Side-chain swaps in a minibinder for ribosomal-protein-alanine N-acetyltransferase

The target is ribosomal-protein-alanine N-acetyltransferase from Stella.

Target sequence: MTALPPGRIEAIGPGDGEWLALLHAACFPAEPWPADAWDGLLAQPGVVGAALVAGDRPIGLALWRSVVDEAEILTIGVDPAHRRRAAGRMLLDHLLAVLPDGVDRVHLEVAEDNAAAVALYAAAGFRQVGIRPGYYRRPRGPAVTALLFTRVRANGLVGIADSDYRPGYHGRATRKRV

Starting binder sequence: MKKKREEEKEEFVKMMEEALDLVEKIPEDNPIARQMDRLARRLLRIYKKTGNEDDVRILQEEMMSMLEFIIKLM

Backbone model:
């Protein structure tokens, strides 16, 4: 058996906070997000989530937020007990495919020692645009640098954080807010 | 008209920066609060640069919701 059965992507919604907290803690045992914060996070404007589900078991999650012409990946992870490179990529490809048309760039921060995530993002066209030294605390050892990554939509090759290039933004970027 | 909107934006920016600075003085035992603080400051940068009136309003609402959420995590 060379791979788990194909999973499906399902939307995350209100009321999913308890199982999301458990799955996230399995993905990120060093810095799990508290269970009581998940419902509040999901209620924030522009926050959208998806789960990768195998059978009846959620095995991966992604959470992102878009605003105006930018989006940020808040978390993306796959349960280590079901670890596959394709699972993380499926979640990432899904979130990129469902971003509003006006979103020109996607940002994220990742620990520099998370080689699997760094490789995933690089393969998906993200480029490193900065660092935050000592951003992640560790129970043992020194704090870890966060790598700042950005992916820019075609025709937007200027994707450096804090760039002044914003033509789509001033053109109303097809946002549908009123 | 633009002067009045720029004054309102500047006042909002000062209020948000002061609020986030006060929150930062609390120990960072909650990783979600730390991440939300950084997201709020990024939104504030976008807010300072936007000239679109609809986007200004939406960003204000989102930043206020995020600040309230950060405070509740403490």
């Amino acid at each position: 058996m060379t791979a788990l059965p194909p999973g499906r992507i399902e939307a995350i919604g209100p009321g999913d906070g308890e199982w999301l907290a458990l799955l996230h803690a399995a993905c990120f045992p060093a810095e799990p997000w508290p269970a009581d914060a998940w419902d509040g996070l999901l209620a924030q404007p522009g926050v959208v989530g998806a789960a990768l589900v195998a059978g009846d078991r959620p095995i991966g999650l992604a959470l992102w937020r878009s605003v105006v012409d930018e989006a940020e990946i808040l978390t993306i992870g796959v349960d280590p007990a079901h670890r596959r490179r394709a699972a993380g990529r499926m979640l990432l490809d899904h979130l990129l495919a469902v971003l509003p048309d006006g979103v020109d760039r996607v940002h994220l921060e990742v620990a520099e020692d998370n080689a699997a995530a760094v490789a995933l993002y690089a393969a998906a066209g993200f480029r490193q645009v900065g660092i935050r030294p000592g951003y992640y605390r560790r129970p043992r050892g020194p704090a870890v640098t966060a790598l700042l990554f950005t992916r820019v939509r075609a025709n937007g090759l200027v994707g450096i954080a804090d760039s002044d290039y914003r033509p789509g933004y001033h053109g109303r970027a097809t946002r549908k807010r009123v | 008209m633009k002067k009045k909107r720029e004054e309102e934006k500047e006042e909002f920016v000062k209020m948000m920066e002061e609020a986030l600075d006060l929150v930062e003085k609390i120990p960072e035992d909650n990783p979600i609060a730390r991440q939300m603080d950084r997201l709020a400051r990024r939104l504030l940068r976008i807010y300072k640069k936007t000239g679109n009136e609809d986007d200004v309003r939406i960003l204000q609402e989102e930043m206020m919701s995020m600040l309230e959420f950060i405070i509740k995590l403490m």

All structures and outcomes here are computed predictions, and none has been tested by experiment.

1. What does D55M, in the binder's third helix, do to the starting design? Result: The swap is predicted to be harmful, so the start remains the running best. Asp55 only grazes the target's Val68 and Tyr169. With an uncharged methionine there, the binder has no reliable placement, which such faint contacts do not explain.

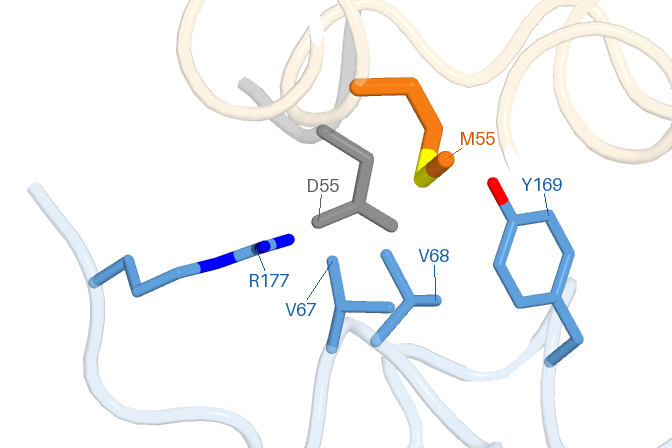
D55M, overlaid on the earlier pose near the target's Val68 and Tyr169, with the old side chain gray, the new one orange and target residues blue. Here and below, any dashes link polar atoms that lie close in one sampled model; the text goes by what most predictions agree on, which may be fewer bonds.

2. How does the binder fare with P31K and R45K in helix 2 and F69A and L73M in helix 3? Result: It ranks far lower, and the swaps are dropped. Pro31 rests on the target's Trp33, and Phe69 covers the target's Gly40, Leu41 and Gln44, while Arg45 and Leu73 touch little or nothing. The variant's position is uncertain. Losing the two rings is a plausible cause, but no swap is tested alone.

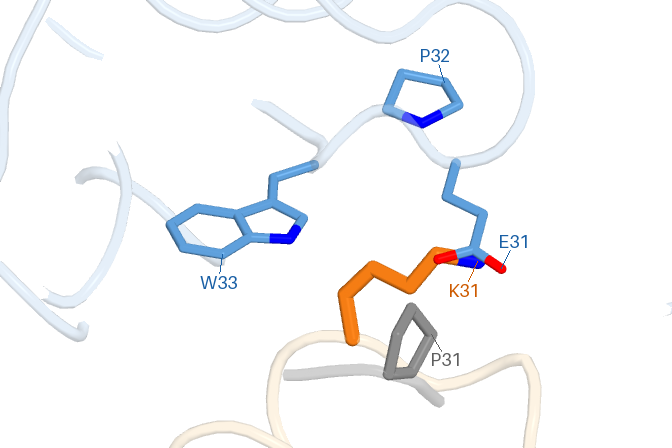
P31K beside the target's Glu31, Pro32 and Trp33.

3. What follows from I46Y in helix 2 with D55V and I58D in helix 3? Result: The set is computed to be unfavorable and is discarded. Ile46 lies against the target's Glu70, whereas Asp55 and Ile58 merely brush the target. No dependable arrangement emerges, so the bulkier ring cannot be separated from the relocated negative charge.

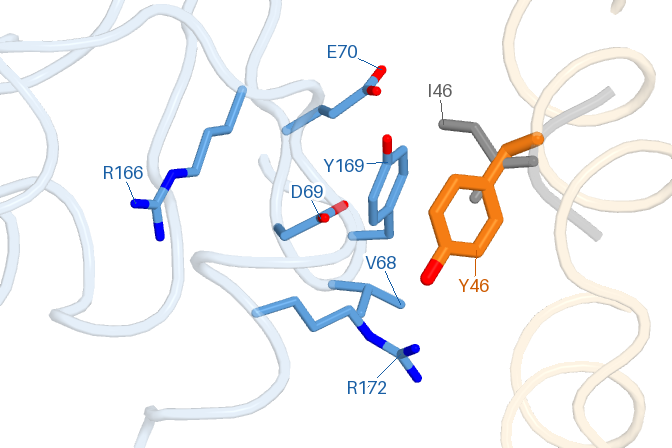
I46Y near the target's Val68, Asp69 and Glu70.

4. Does M36R in helix 2, with D54E, I58F and E62F in helix 3, help or hurt? Result: The swaps are predicted to destabilize the complex and are not kept. In the running best, Met36 packs against the target's Leu41, and Glu62 meets the target's Pro45 and forms a salt bridge with its Arg65. A charge beside that leucine or a rigid ring at 62 may fit poorly, but the variant docks too uncertainly to tell.

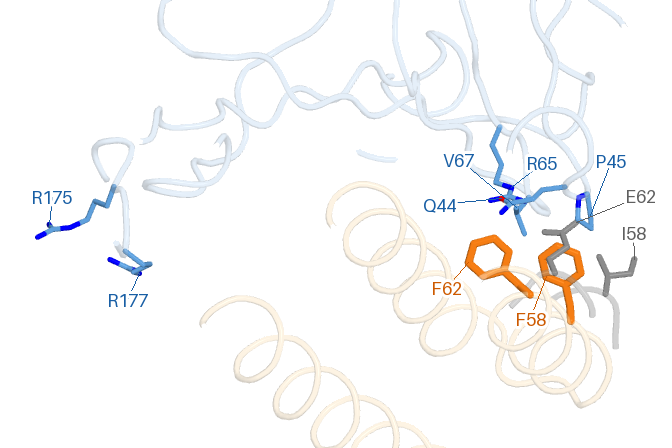
E62F and I58F with the target's Pro45, Arg65, Val67 and Arg175.

5. What is the effect of M66L, in helix 3? Result: It is predicted to be helpful and gives a new running best. Met66 only skims the target's Gln44 and Arg65, whereas leucine packs against that arginine. The less flexible side chain probably sits better on the arginine's hydrocarbon stem, even though the binder's Leu39 loses touch with the target's Leu74.

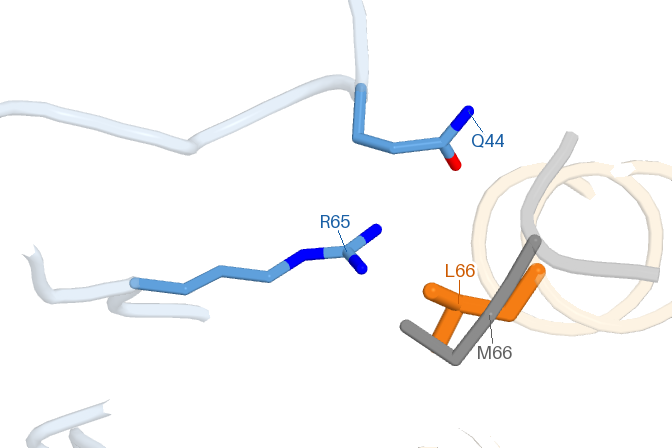
M66L next to the target's Gln44 and Arg65.

6. Where does a design with E28K in a loop and D55N and L73S in helix 3 rank? Result: It ranks far lower, and the running best stands. Glu28 has no lasting partner, but Asp55 now leans on the target's Val68 and Leu73 on the target's Ala37. The variant finds no convincing position. Serine may give up useful nonpolar contact, though the two charge changes could also matter.

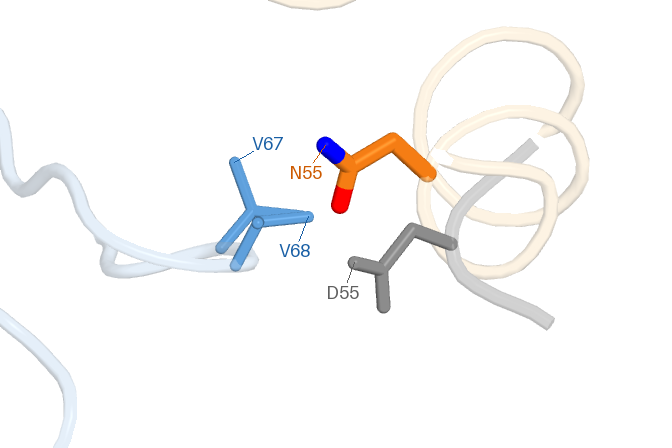
D55N, overlaid on the earlier pose beside the target's Val67 and Val68.

7. What happens with P31N alone, near the start of helix 2? Result: The swap is computed to be unfavorable and is set aside. Pro31 touches the target's Glu31 and Trp33, but asparagine keeps only the glutamate. The binder's Arg34 also loses its salt bridge to that glutamate, and a new one between the binder's Glu28 and the target's Arg137 apparently does not compensate. Proline may both suit the tryptophan surface and steady the helix's first turn.

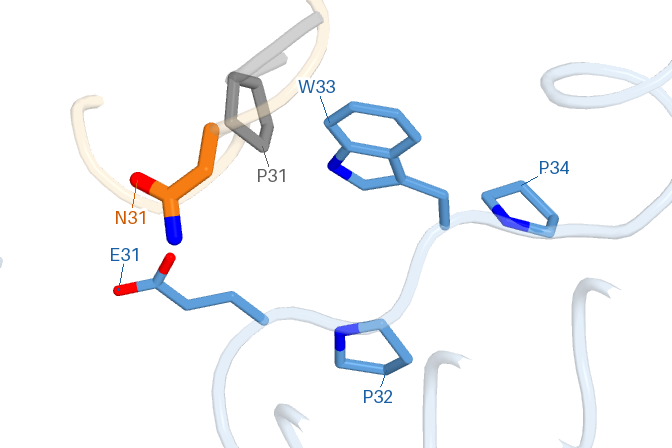
P31N against the target's Glu31, Pro32, Trp33 and Pro34.

8. How do V13T, Q35D and E68D, one in each helix, affect the design? Result: Together they are predicted to be harmless but bring no gain, so the running best is unchanged. Binder positions 13 and 68 make no steady target contact. Gln35 packs on the target's Trp33 and Leu74 and hydrogen-bonds to the Leu74 backbone. Aspartate instead bonds to the target's Trp33 and Tyr135, seemingly an even trade here.

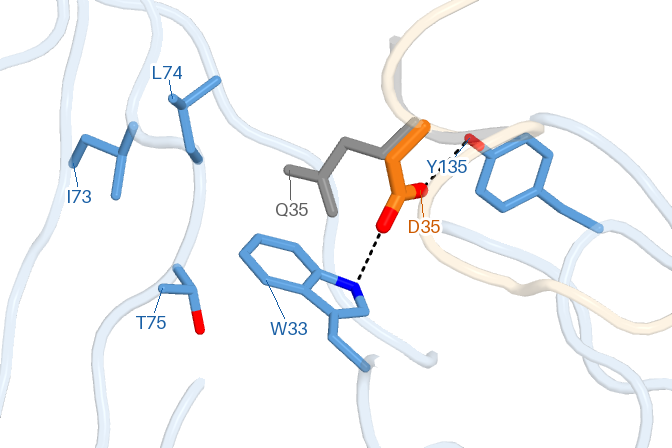
Q35D among the target's Trp33, Leu74 and Tyr135.

9. What comes of D29E in the loop with Q35L and I46K in helix 2? Result: The combination is predicted to be very harmful and is dropped. No trustworthy placement is found. Asp29 has no regular partner, but leucine cannot make Gln35's hydrogen bond to the target's Leu74, and lysine replaces the branched side chain resting on the target's Glu70. Either change could contribute.

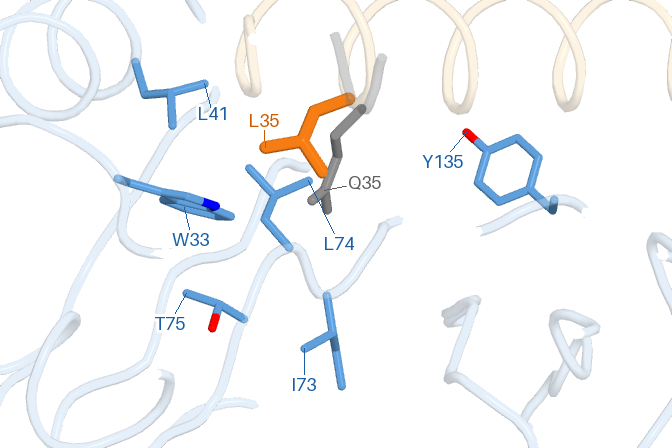
Q35L near the target's Trp33, Ile73 and Leu74.

10. How does R42L, in the middle of helix 2, compare with the running best? Result: It is predicted to stabilize the complex and is carried forward. Arg42 forms a salt bridge with the target's Glu72 and a hydrogen bond with its His107. Leucine gives up both and packs on the target's Val67 and Glu70, while the binder's Arg38 gains contacts with the target's Ile73 backbone and Leu74. Burying a charge has a cost, so a compact nonpolar side chain may suit this spot better.

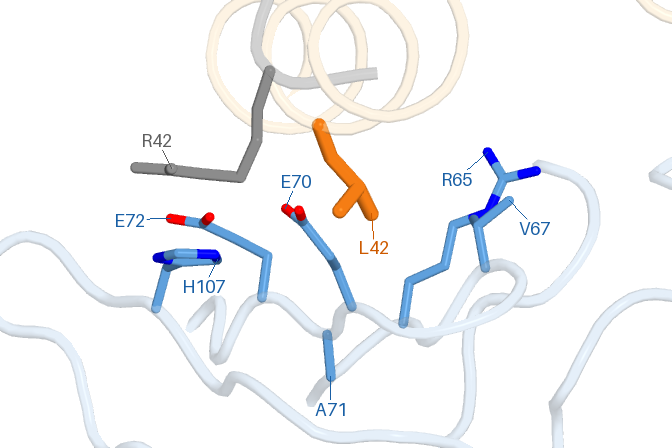
R42L with the target's Val67, Glu70, Glu72 and His107.

11. What if P31N and Q35D in helix 2 are combined with E62N in helix 3? Result: The variant ranks far lower and is discarded. The swaps disturb two regions at once: Pro31 and Gln35 lie by the target's Trp33, and Glu62 by its Pro45 and Arg65. With the binder's position unresolved, this round cannot apportion the loss.

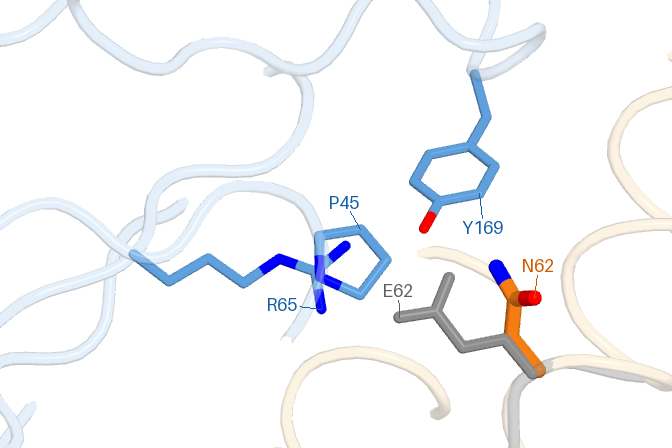
E62N, overlaid on the earlier pose near the target's Pro45 and Arg65.

12. What does E62N do by itself? Result: It is computed to be strongly unfavorable and is not kept. Asparagine loses both the packing on the target's Pro45 and the salt bridge to its Arg65, and gains no steady partner. The binder shifts, and its Ile32 leaves the target's Leu41. The shorter side chain probably cannot reach this patch, which could account for much of the previous round's loss.

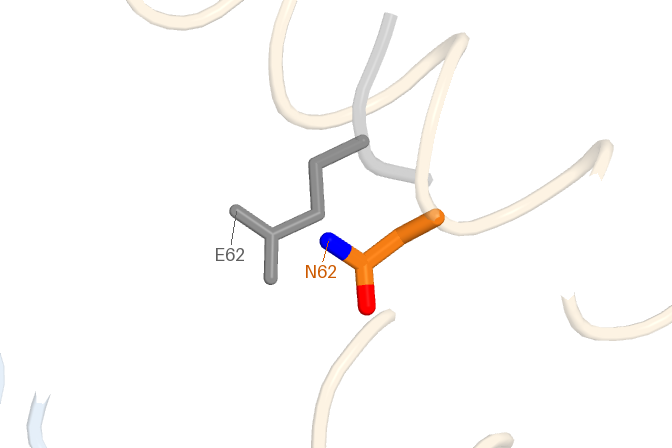
E62N, with the old binder overlaid on the new pose and no target residue near enough to draw.

13. How does P31N fare alone now that the binder carries Leu42? Result: Once again it ranks lower, and proline stays. Here Pro31 only brushes the target's Pro32 and Trp33, while asparagine packs on the target's Glu31 and Trp33 and bonds to the Glu31 backbone. These added contacts do not explain the decline, which suggests that proline's value lies in shaping the binder's backbone.

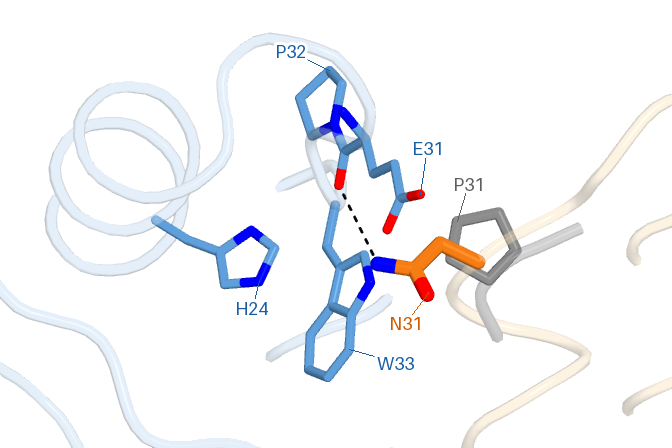
P31N near the target's Glu31, Pro32 and Trp33.

14. What is the outcome of N52S in a loop with L59V and E62M in helix 3? Result: The trio is computed to be favorable and becomes the running best. Ser52 makes no steady contact, and Val59 just reaches the target's Val67. Met62 loses the salt bridge to the target's Arg65, but keeps contact with its Pro45 and adds its Val67. Given asparagine's showing, reach and packing may matter more at 62 than charge, although methionine's share of the gain is not isolated.

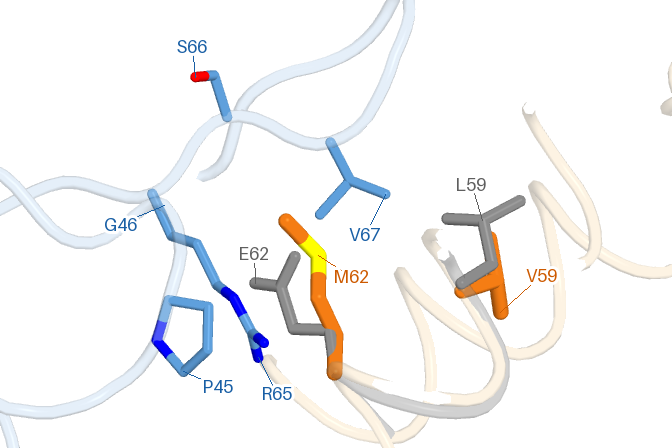
E62M and L59V by the target's Pro45, Arg65 and Val67, with the old binder overlaid on the new pose.

15. How do I32Q, D37S and L42V in helix 2 work out alongside F69N in helix 3? Result: They are predicted to destabilize the complex greatly and are dropped. Asp37 has no steady partner, but Ile32 packs on the target's Trp33, Ala37 and Leu41, Phe69 on its Gly40, Leu41 and Gln44, and Leu42 on its Val67. The variant has no well-defined docking position. Making two of these side chains polar and shortening the third probably strips away too much nonpolar surface.

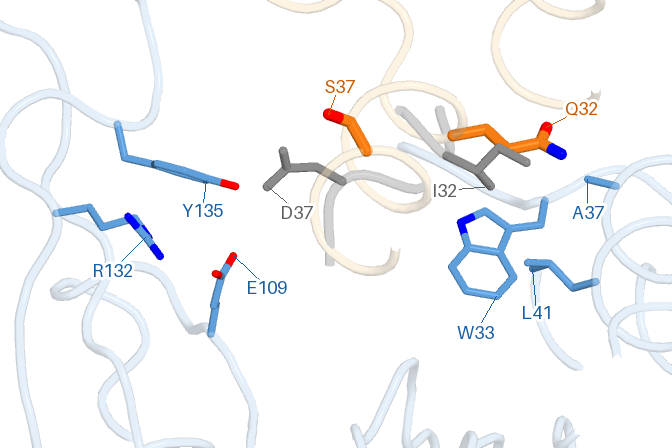
I32Q and D37S with the target's Trp33, Ala37, Leu41 and Tyr135.

16. What do R34K and L39S in helix 2, G51D in a loop and L66Y in helix 3 do together? Result: The design ranks higher, and all four swaps are kept. Lys34 trades arginine's salt bridge to the target's Glu31, and its packing on Tyr135 and Tyr136, for a hydrogen bond to the Tyr135 backbone. Ser39 bonds to the target's Glu72, where leucine packed on its Arg65 and Leu74. Tyr66 replaces a backbone hydrogen bond to the target's Gln44 with packing on Gln44 and Pro45 and a bond to the Pro45 backbone. Asp51 has no steady partner. The hydroxyls and the broader ring may suit these partly polar surfaces, but no single swap can be credited.

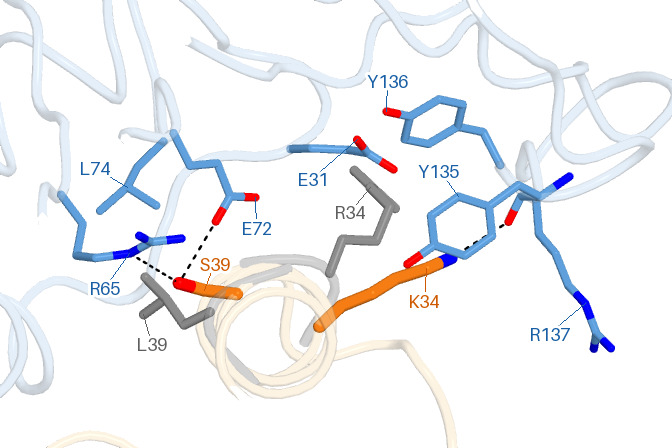
R34K and L39S with the target's Glu31, Glu72, Leu74 and Tyr135.

17. What does Q35D do alone in this setting? Result: It is predicted to be harmful, and glutamine is retained. Gln35 packs on the target's Trp33 and Leu74 and now hydrogen-bonds to its Glu72. Aspartate touches and bonds to Trp33 only, and the binder's Pro31 loses the target's Trp33 and Pro34. Aspartate cannot donate a hydrogen bond to glutamate, which may be why a swap tolerated in round 8, when Gln35 had a different partner, costs something here.

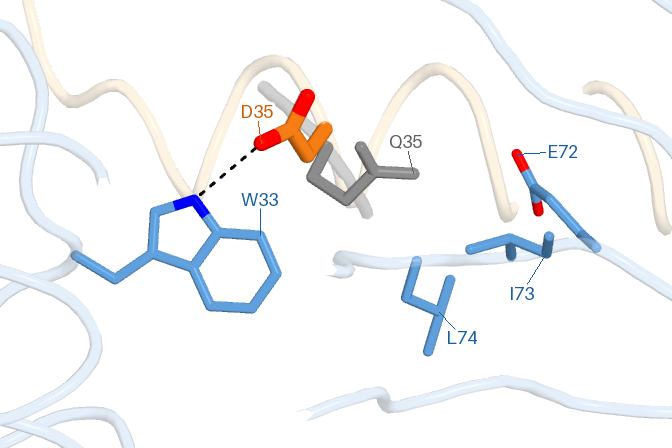
Q35D among the target's Trp33, Glu72 and Leu74.

The overall best is the design from round 16, which ranks far higher than the start and has a confidently predicted interface. It carries R34K, L39S, R42L, G51D, N52S, L59V, E62M and M66Y, the last by way of leucine.

Final binder sequence: MKKKREEEKEEFVKMMEEALDLVEKIPEDNPIAKQMDRSARLLLRIYKKTDSEDDVRIVQEMMMSYLEFIIKLM

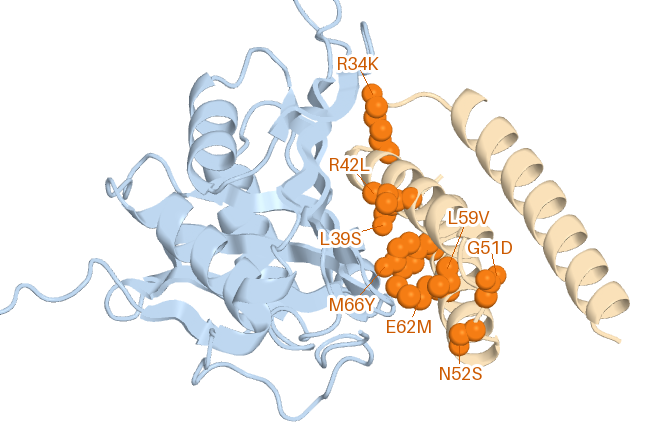
The final complex, with the target pale blue, the binder pale orange and side chains that differ from the start as orange spheres.

For this target, the predictions favor a binder whose second and third helices combine nonpolar packing with well-placed polar groups. Proline is preferred to asparagine at binder position 31, beside the target's Trp33. The binder's Ile32, Met36, Phe69 and Leu73 cover the target's surface from Trp33 to Gln44 and appear best left hydrophobic, though the evidence comes from grouped swaps.

Around the target's Glu72, the predictions favor hydrogen-bond donors on the binder, Gln35 and Ser39, with leucine rather than arginine at 42. The binder's Lys34 and Arg38 bond to the target's Tyr135, and Arg38 also pairs with its Glu109. The binder's Arg45 and Lys49 pair with the target's Glu70. Near the target's Gln44, Pro45 and Arg65, the preferred binder residues are a long, flexible side chain such as methionine at 62 and leucine or tyrosine at 66.

The predictions argue against asparagine at binder position 62, methionine in place of Asp55, and aspartate at 35 once that position bonds to the target's Glu72. They also caution against keeping a salt bridge for its own sake, since designs that give one up at binder positions 34, 42 and 62 rank higher.